Engineer: The target is interferon beta from the short-beaked echidna, Tachyglossus aculeatus aculeatus: QSYLELYSHQWLNNWKSLHLLNELDGQFPLHCLKESMNFKLPAEMLHPHQFQQENATEAIHDLLQQIFNIFSRNHSQTGWDEAIVEKFLHGVHQEMVWLELFLEEEMGWENSTLRRDISLHIKSYFKRMMDYLKGRNYSSCAWEVIRMETKRSCLVIYRLTRKLKK

The starting minibinder is: MLTKKEKEELMEKALLKAIKDYLKVNGGKLDPDNKEDYDTVYNVFRYLLIDLAAGEIDDEEEIKEFFDKKWKKLSKKLQ

Modelled complex:
Amino acid sequence: QSYLELYSHQWLNNWKSLHLLNELDGQFPLHCLKESMNFKLPAEMLHPHQFQQENATEAIHDLLQQIFNIFSRNHSQTGWDEAIVEKFLHGVHQEMVWLELFLEEEMGWENSTLRRDISLHIKSYFKRMMDYLKGRNYSSCAWEVIRMETKRSCLVIYRLTRKLKK
Amino acid sequence: MLTKKEKEELMEKALLKAIKDYLKVNGGKLDPDNKEDYDTVYNVFRYLLIDLAAGEIDDEEEIKEFFDKKWKKLSKKLQ
Repeated sequence: QSYLELYSHQWLNNWKSLHLLNELDGQFPLHCLKESMNFKLPAEMLHPHQFQQENATEAIHDLLQQIFNIFSRNHSQTGWDEAIVEKFLHGVHQEMVWLELFLEEEMGWENSTLRRDISLHIKSYFKRMMDYLKGRNYSSCAWEVIRMETKRSCLVIYRLTRKLKK
Repeated sequence: MLTKKEKEELMEKALLKAIKDYLKVNGGKLDPDNKEDYDTVYNVFRYLLIDLAAGEIDDEEEIKEFFDKKWKKLSKKLQ
């Protein structure tokens, strides 16, 4: 499989994911406004042009895995349409499957200190989000904050996906 | 592809809405030198900008520079 094929799959799924997050609820609700939070997106994600294709592929996978984990349960207080949540998780999972197949075919790519640091920074970012949800007892407003931050993560994935074009 | 002018127009629109929304839930007032007010309005500004710009404004330094440059004056104007 080529980076161009991977790009095509990831591009389509990125847009579907953003659309589905918008369908769960509309704009950020006024009654949740004071619950907004800065989870400190890792600096590497703010400057994705510094990534090589292999690093971008791994970073995208790390982000998707964390998004999948956070949305898998404990959202019942939101009142979100479960069919839409399931579609979103399915799309995230499909993206992960394509990346995993690609990474397996790229056997021989090496771990690096930078790659390991990026993975740890992504995990720490999502741990802050998970701790926030837990600390707010998975409230509807806390989930709205996470939905908005997940949109931000999807945009990072979108920018990283551009690195997959030659 | 957004021009610099188009980006600034969208950022101003998002910032004005963030301030107006915050005033609605904060008793009609805010203190631009208060850290909690700053952080809340900045976060809401970023959320609104995601939607308004459809991801086309994603440079955090550019976004923060715009906010820091404009937010005190706009906050005072709207109060």

Where do they meet?

Analyst: All structures and binding effects here are computed predictions, not laboratory measurements. The binder's first helix lies against target Leu30, Leu33 and Lys34. Its second spans target Phe28, Ser36, Met37 and Met148, while binder Asp51, Asp58 and Glu60 pair with target Lys151, Arg159 and Arg152, respectively.

Engineer: What do the binder substitutions E56D and S75A do?

Analyst: Neither loop residue Glu56 nor third-helix Ser75 steadily touches the target. Predicted affinity rises slightly, making this design the reference, the best so far and the base for further substitutions. The replacements also lack steady contacts, leaving the gain unexplained.

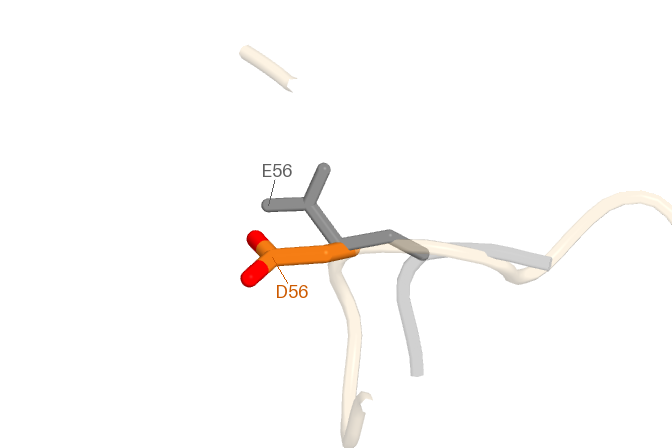
E56D is shown with the old side chain gray and the new orange; target residues, otherwise blue, are too distant to appear. In every panel, a dashed line is a polar contact in that particular model; the text counts only contacts that most of the models share.

Engineer: And D58Q with E61Y?

Analyst: Loop residue Asp58 now engages target Arg159 and Arg162, and third-helix Glu61 hydrogen-bonds to target His47. The pair is predicted to be neutral, so the reference stays. Tyr61 loses contact, but Gln58 reaches target Leu46 and hydrogen-bonds to Arg152, perhaps compensating.

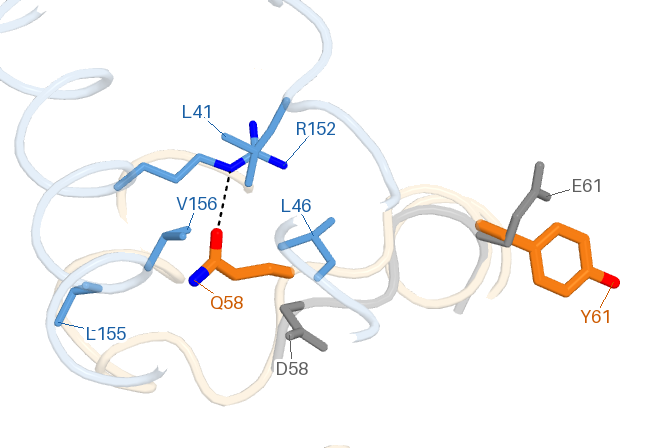
D58Q and E61Y appear with target Leu46 and Arg152, the old binder overlaid on the new pose.

Engineer: What about D21M, N43M and E60W?

Analyst: First-helix Asp21 touches target Leu30. Second-helix Asn43 meets target Ser36 and hydrogen-bonds to Met37's backbone. Third-helix Glu60 touches target Leu41 and Leu46 and pairs with Arg152. Predicted affinity falls sharply. No reliable binding arrangement emerges; losing polar partners may matter, but no substitution is isolated.

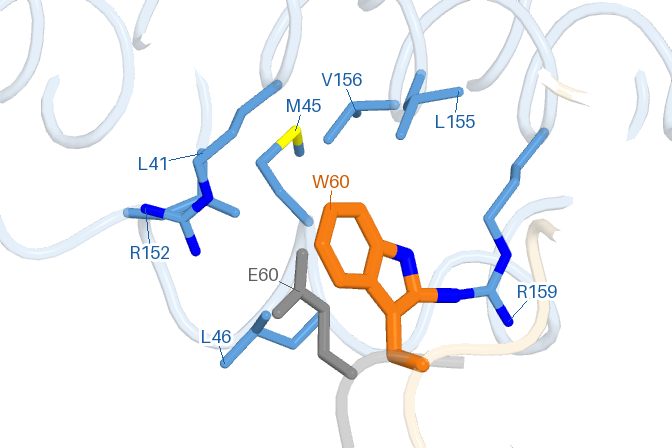
E60W is shown with target Leu41, Leu46 and Arg152.

Engineer: How do K24S and Y47V fare?

Analyst: First-helix Lys24 grazes target Leu30, while second-helix Tyr47 rests against target Phe28 and Met148. The design ranks far lower. Its placement is uncertain, plausibly because valine cannot fill the aromatic ring's space.

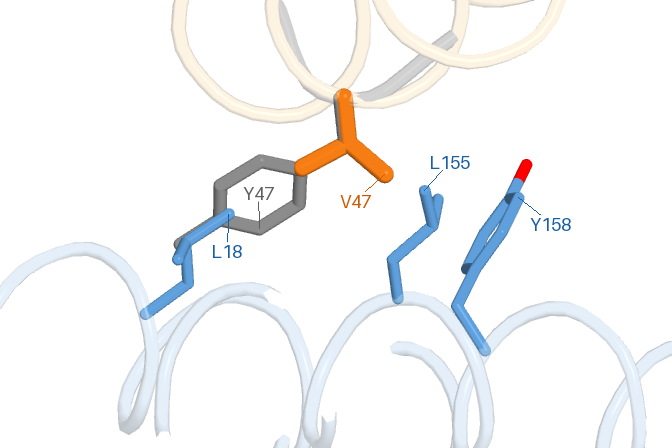
Y47V appears with target Leu18, Leu155 and Tyr158, the old binder overlaid on the new pose.

Engineer: What of N43S, D51R and E60I?

Analyst: Asn43 bonds to the target backbone, and second-helix Asp51 and third-helix Glu60 form salt bridges with target Lys151 and Arg152. Predicted affinity decreases greatly. The complex is unresolved, though removing acids and adding arginine probably suits this positive surface poorly.

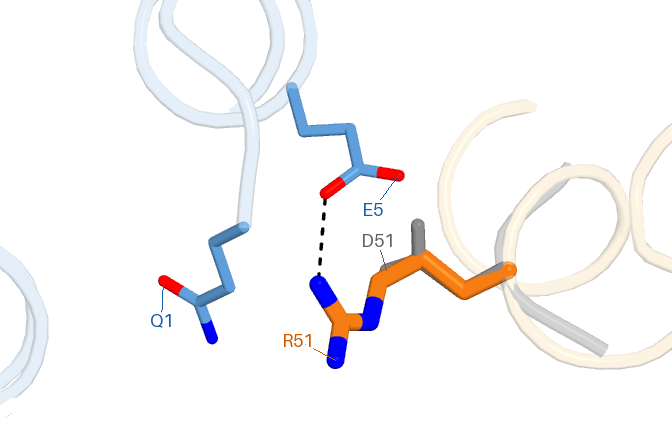
D51R appears with target Gln1 and Glu5, the old binder overlaid on the new pose.

Engineer: And T40I, L48I and A54M?

Analyst: On the second helix, Thr40 brushes target Leu33 and Ser36, and Leu48 has no steady partner. Loop residue Ala54 touches target Trp15. Predicted affinity increases, and this becomes the reference. Ile40 lies against target Lys34, and Met54 reaches both Trp15 and Leu18. Extra nonpolar contact may help, though the credit cannot be divided.

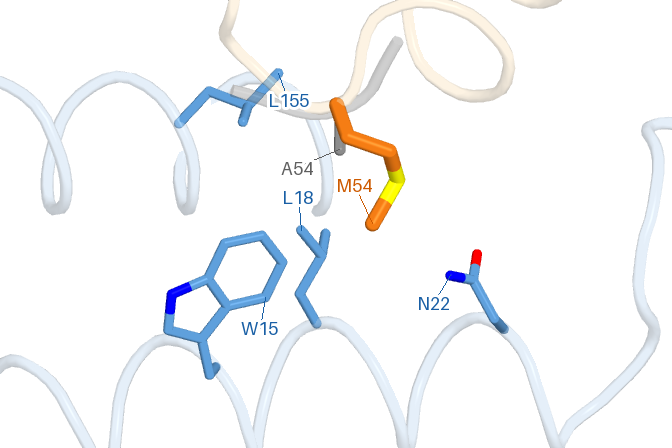
A54M is shown with target Trp15 and Leu18.

Engineer: What happens with L52I and M54N?

Analyst: Second-helix Leu52 lacks steady contact, while Met54 covers target Trp15 and Leu18. The ranking hardly moves, and the reference stands. Asn54 only skims Trp15, suggesting that methionine's contacts are dispensable.

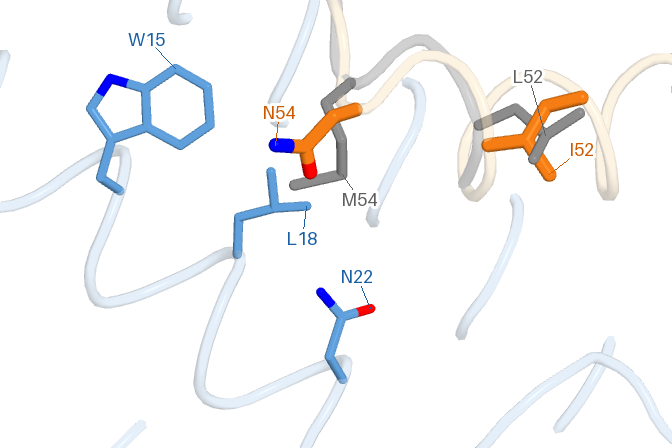
M54N and L52I are shown with target Trp15, Leu18 and Asn22.

Engineer: How about I40V with E60I?

Analyst: In this reference, Ile40 touches target Lys34 and Glu60 touches target Leu46. Predicted affinity holds level, so neither is kept. Val40 makes only light contact, Ile60 retains Leu46, and binder Arg46 gains a salt bridge to target Glu149. An acid at position 60 therefore seems optional here.

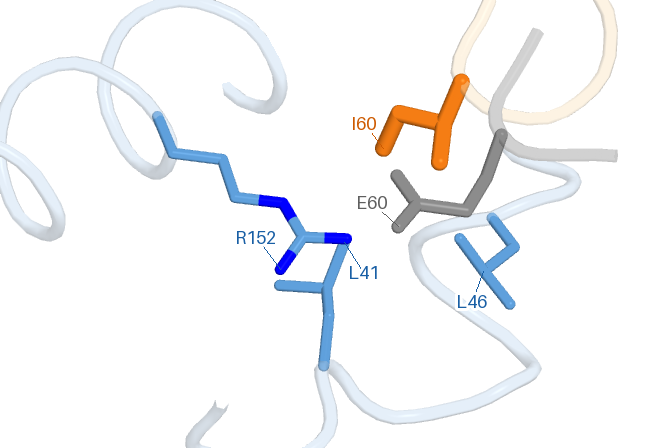
E60I is shown with target Leu41, Leu46 and Arg152.

Engineer: And I40T with D58L?

Analyst: Ile40 meets target Lys34, and Asp58 holds target Arg159 through a salt bridge and a backbone hydrogen bond. This is predicted to be neutral, leaving the reference unchanged. Thr40 touches lightly and Leu58 disengages. Binder Arg46 bonds to target Glu149 and Met37's backbone, possibly offsetting the losses.

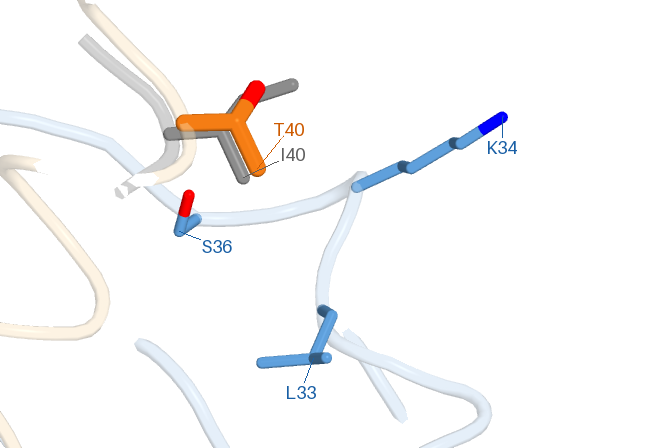
I40T is shown with target Leu33, Lys34 and Ser36.

Engineer: What do N43D, M54F and D58Y give?

Analyst: Asn43 sits against target Ser36 and Met37, Met54 against Trp15 and Leu18, and Asp58 against Arg159. The combination is predicted to be strongly deleterious. It has no dependable placement. Positions 54 and 58 tolerate other replacements, which casts suspicion on a charge at 43, although the new rings could also interfere.

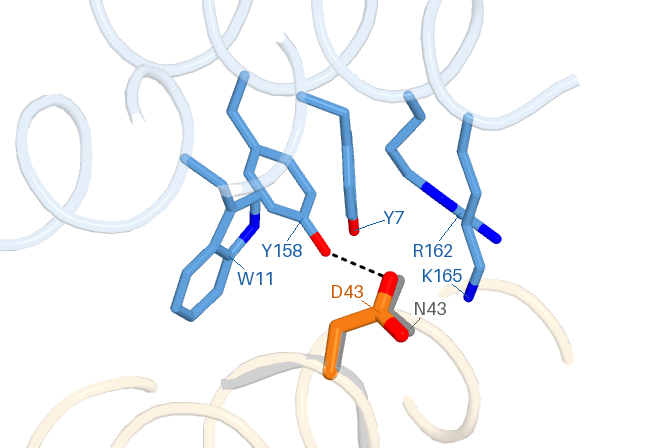
N43D appears with target Trp11, Tyr158 and Arg162, the old binder overlaid on the new pose.

Engineer: What about K17H, N26K and Y47I?

Analyst: First-helix Lys17 grazes target Gln27, and loop residue Asn26 hydrogen-bonds to target Lys34. Tyr47 contacts target Phe28, Ser36 and Met148 and bonds to Met37's backbone. Predicted affinity falls steeply. The new contacts are uncertain, but isoleucine lacks tyrosine's ring and hydroxyl, and Lys26 might repel target Lys34.

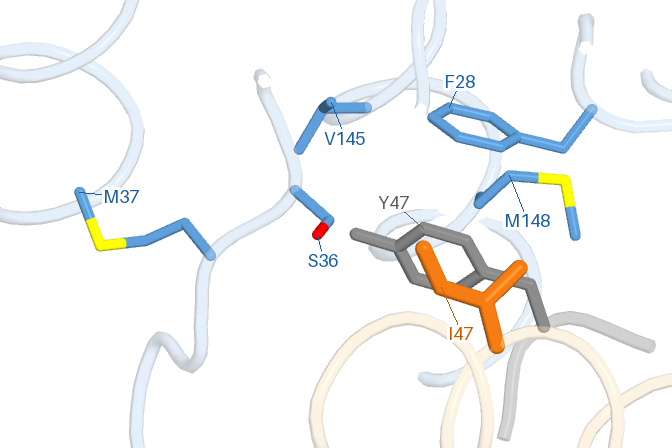
Y47I is shown with target Phe28, Met37 and Met148.

Engineer: And Y22I with N43W?

Analyst: First-helix Tyr22 leans on target Lys34, and Asn43 on Ser36 and Met37. This design ranks much lower. No convincing complex forms. Tryptophan may be too bulky at 43, though losing Tyr22 could contribute.

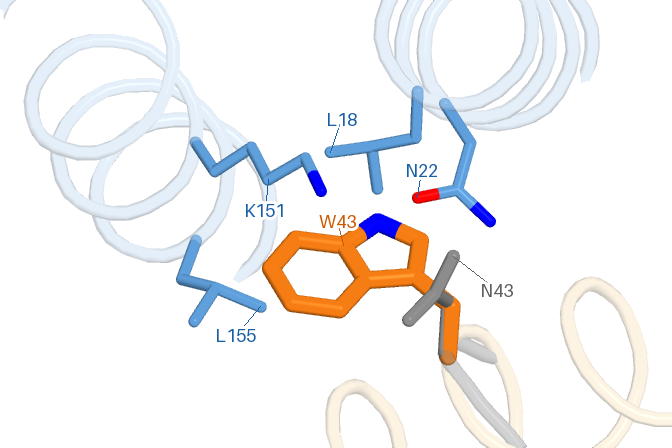
N43W appears with target Leu18, Lys151 and Leu155, the old binder overlaid on the new pose.

Engineer: How do N34D, I40V and I50V compare?

Analyst: Binder Asn34, in a loop, has no steady contact. Ile40 touches target Lys34, and second-helix Ile50 touches target Lys151, Arg152 and Leu155. Predicted affinity is essentially unchanged, and the reference remains. Asp34 stays uninvolved, Val40 keeps Lys34, and Val50 keeps Arg152 and Leu155, so valine apparently preserves enough packing.

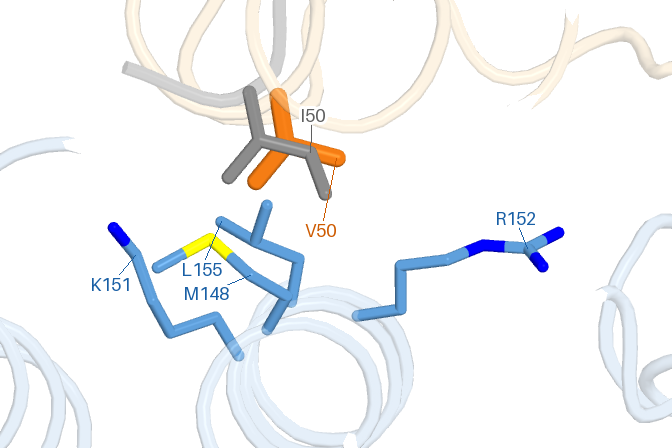
I50V is shown with target Lys151, Arg152 and Leu155.

Engineer: What of N26D with D51Q?

Analyst: Asn26 hydrogen-bonds to target Lys34, and Asp51 pairs with target Lys151. Predicted affinity decreases sharply. Asp26 gains a salt bridge to Lys34, while Gln51 loses its bridge and rests against target Gln27. The lost charge pair is the likelier cause, but the substitutions are not separated.

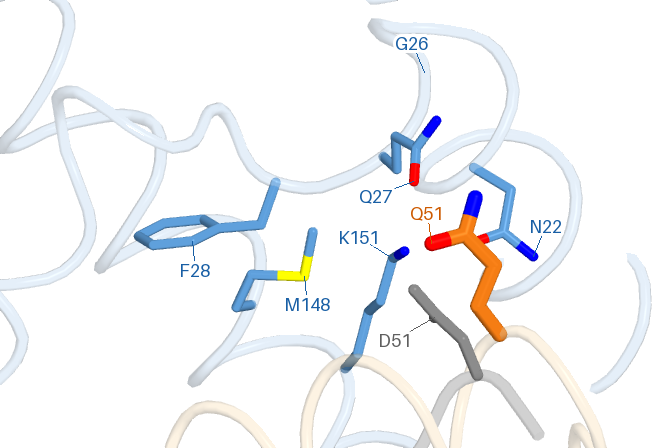
D51Q is shown with target Gln27, Phe28 and Lys151.

Engineer: And N43H with D58Q?

Analyst: Asn43 adjoins target Ser36 and Met37, and Asp58 engages target Arg159. The pair is predicted to be highly deleterious. The binder's position is unsettled. Since D58Q is tolerated in an earlier design, a poorly fitting histidine at 43 is the stronger suspect.

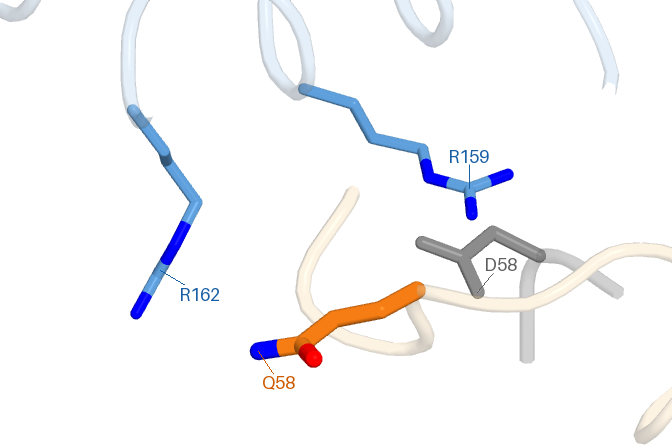
D58Q is shown with target Arg159 and Arg162.

Engineer: What happens with I40T and L78A?

Analyst: Ile40 contacts target Lys34, while third-helix Leu78 has no steady partner. The design ranks about level and is not kept. Thr40 merely brushes the target and Ala78 stays uninvolved, again suggesting that isoleucine at 40 is optional.

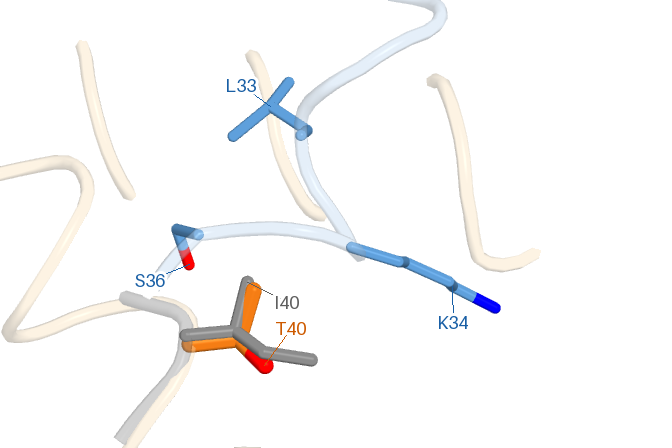
I40T is shown with target Leu33, Lys34 and Ser36.

Engineer: How about K64L and K73E?

Analyst: Both lysines sit on the third helix without steady target contact. Predicted affinity rises slightly, making this the reference. Neither replacement engages the target, so contacts do not explain the gain.

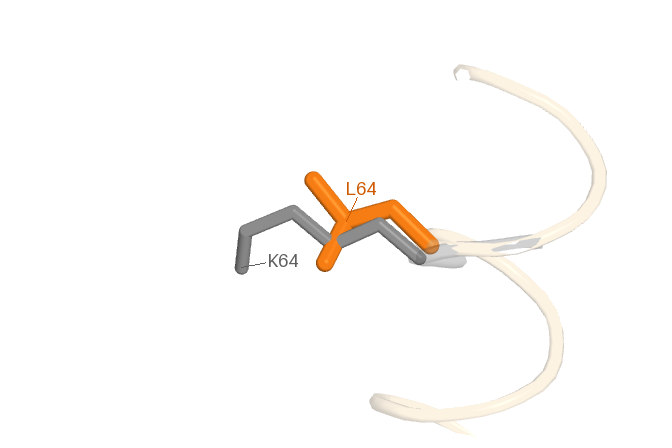
K64L is shown with no target residue near enough to draw.

Engineer: Which design is best overall?

Analyst: The one carrying T40I, L48I, A54M, E56D, K64L, K73E and S75A ranks far higher than the start, with a confidently predicted interface: MLTKKEKEELMEKALLKAIKDYLKVNGGKLDPDNKEDYDIVYNVFRYILIDLAMGDIDDEEEILEFFDKKWKELAKKLQ

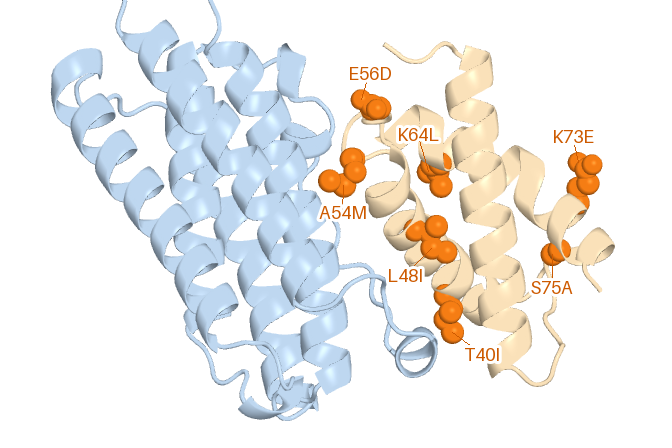
The final complex shows the target in pale blue and the binder in pale orange, with substituted side chains as orange spheres.

Engineer: What does this target want from a binder?

Analyst: The predictions favor a second helix with tyrosine at 47 against target Phe28 and Met148, a compact asparagine at 43 beside target Ser36 and Met37, and aspartate at 51 for target Lys151. Every design replacing any of these ranks far lower, though always alongside other substitutions.

Around them, the favored design keeps binder Tyr22, Val25 and Asn26 against target Lys34, and a branched nonpolar residue at 50 near target Leu155. Nonpolar residues at 40 and 54 accompany a gain, but neither seems necessary alone, and the acids at 58 and 60 can be replaced in some combinations. The predictions argue against aliphatic residues at 47, resizing or charging 43, and removing the negative charge at 51.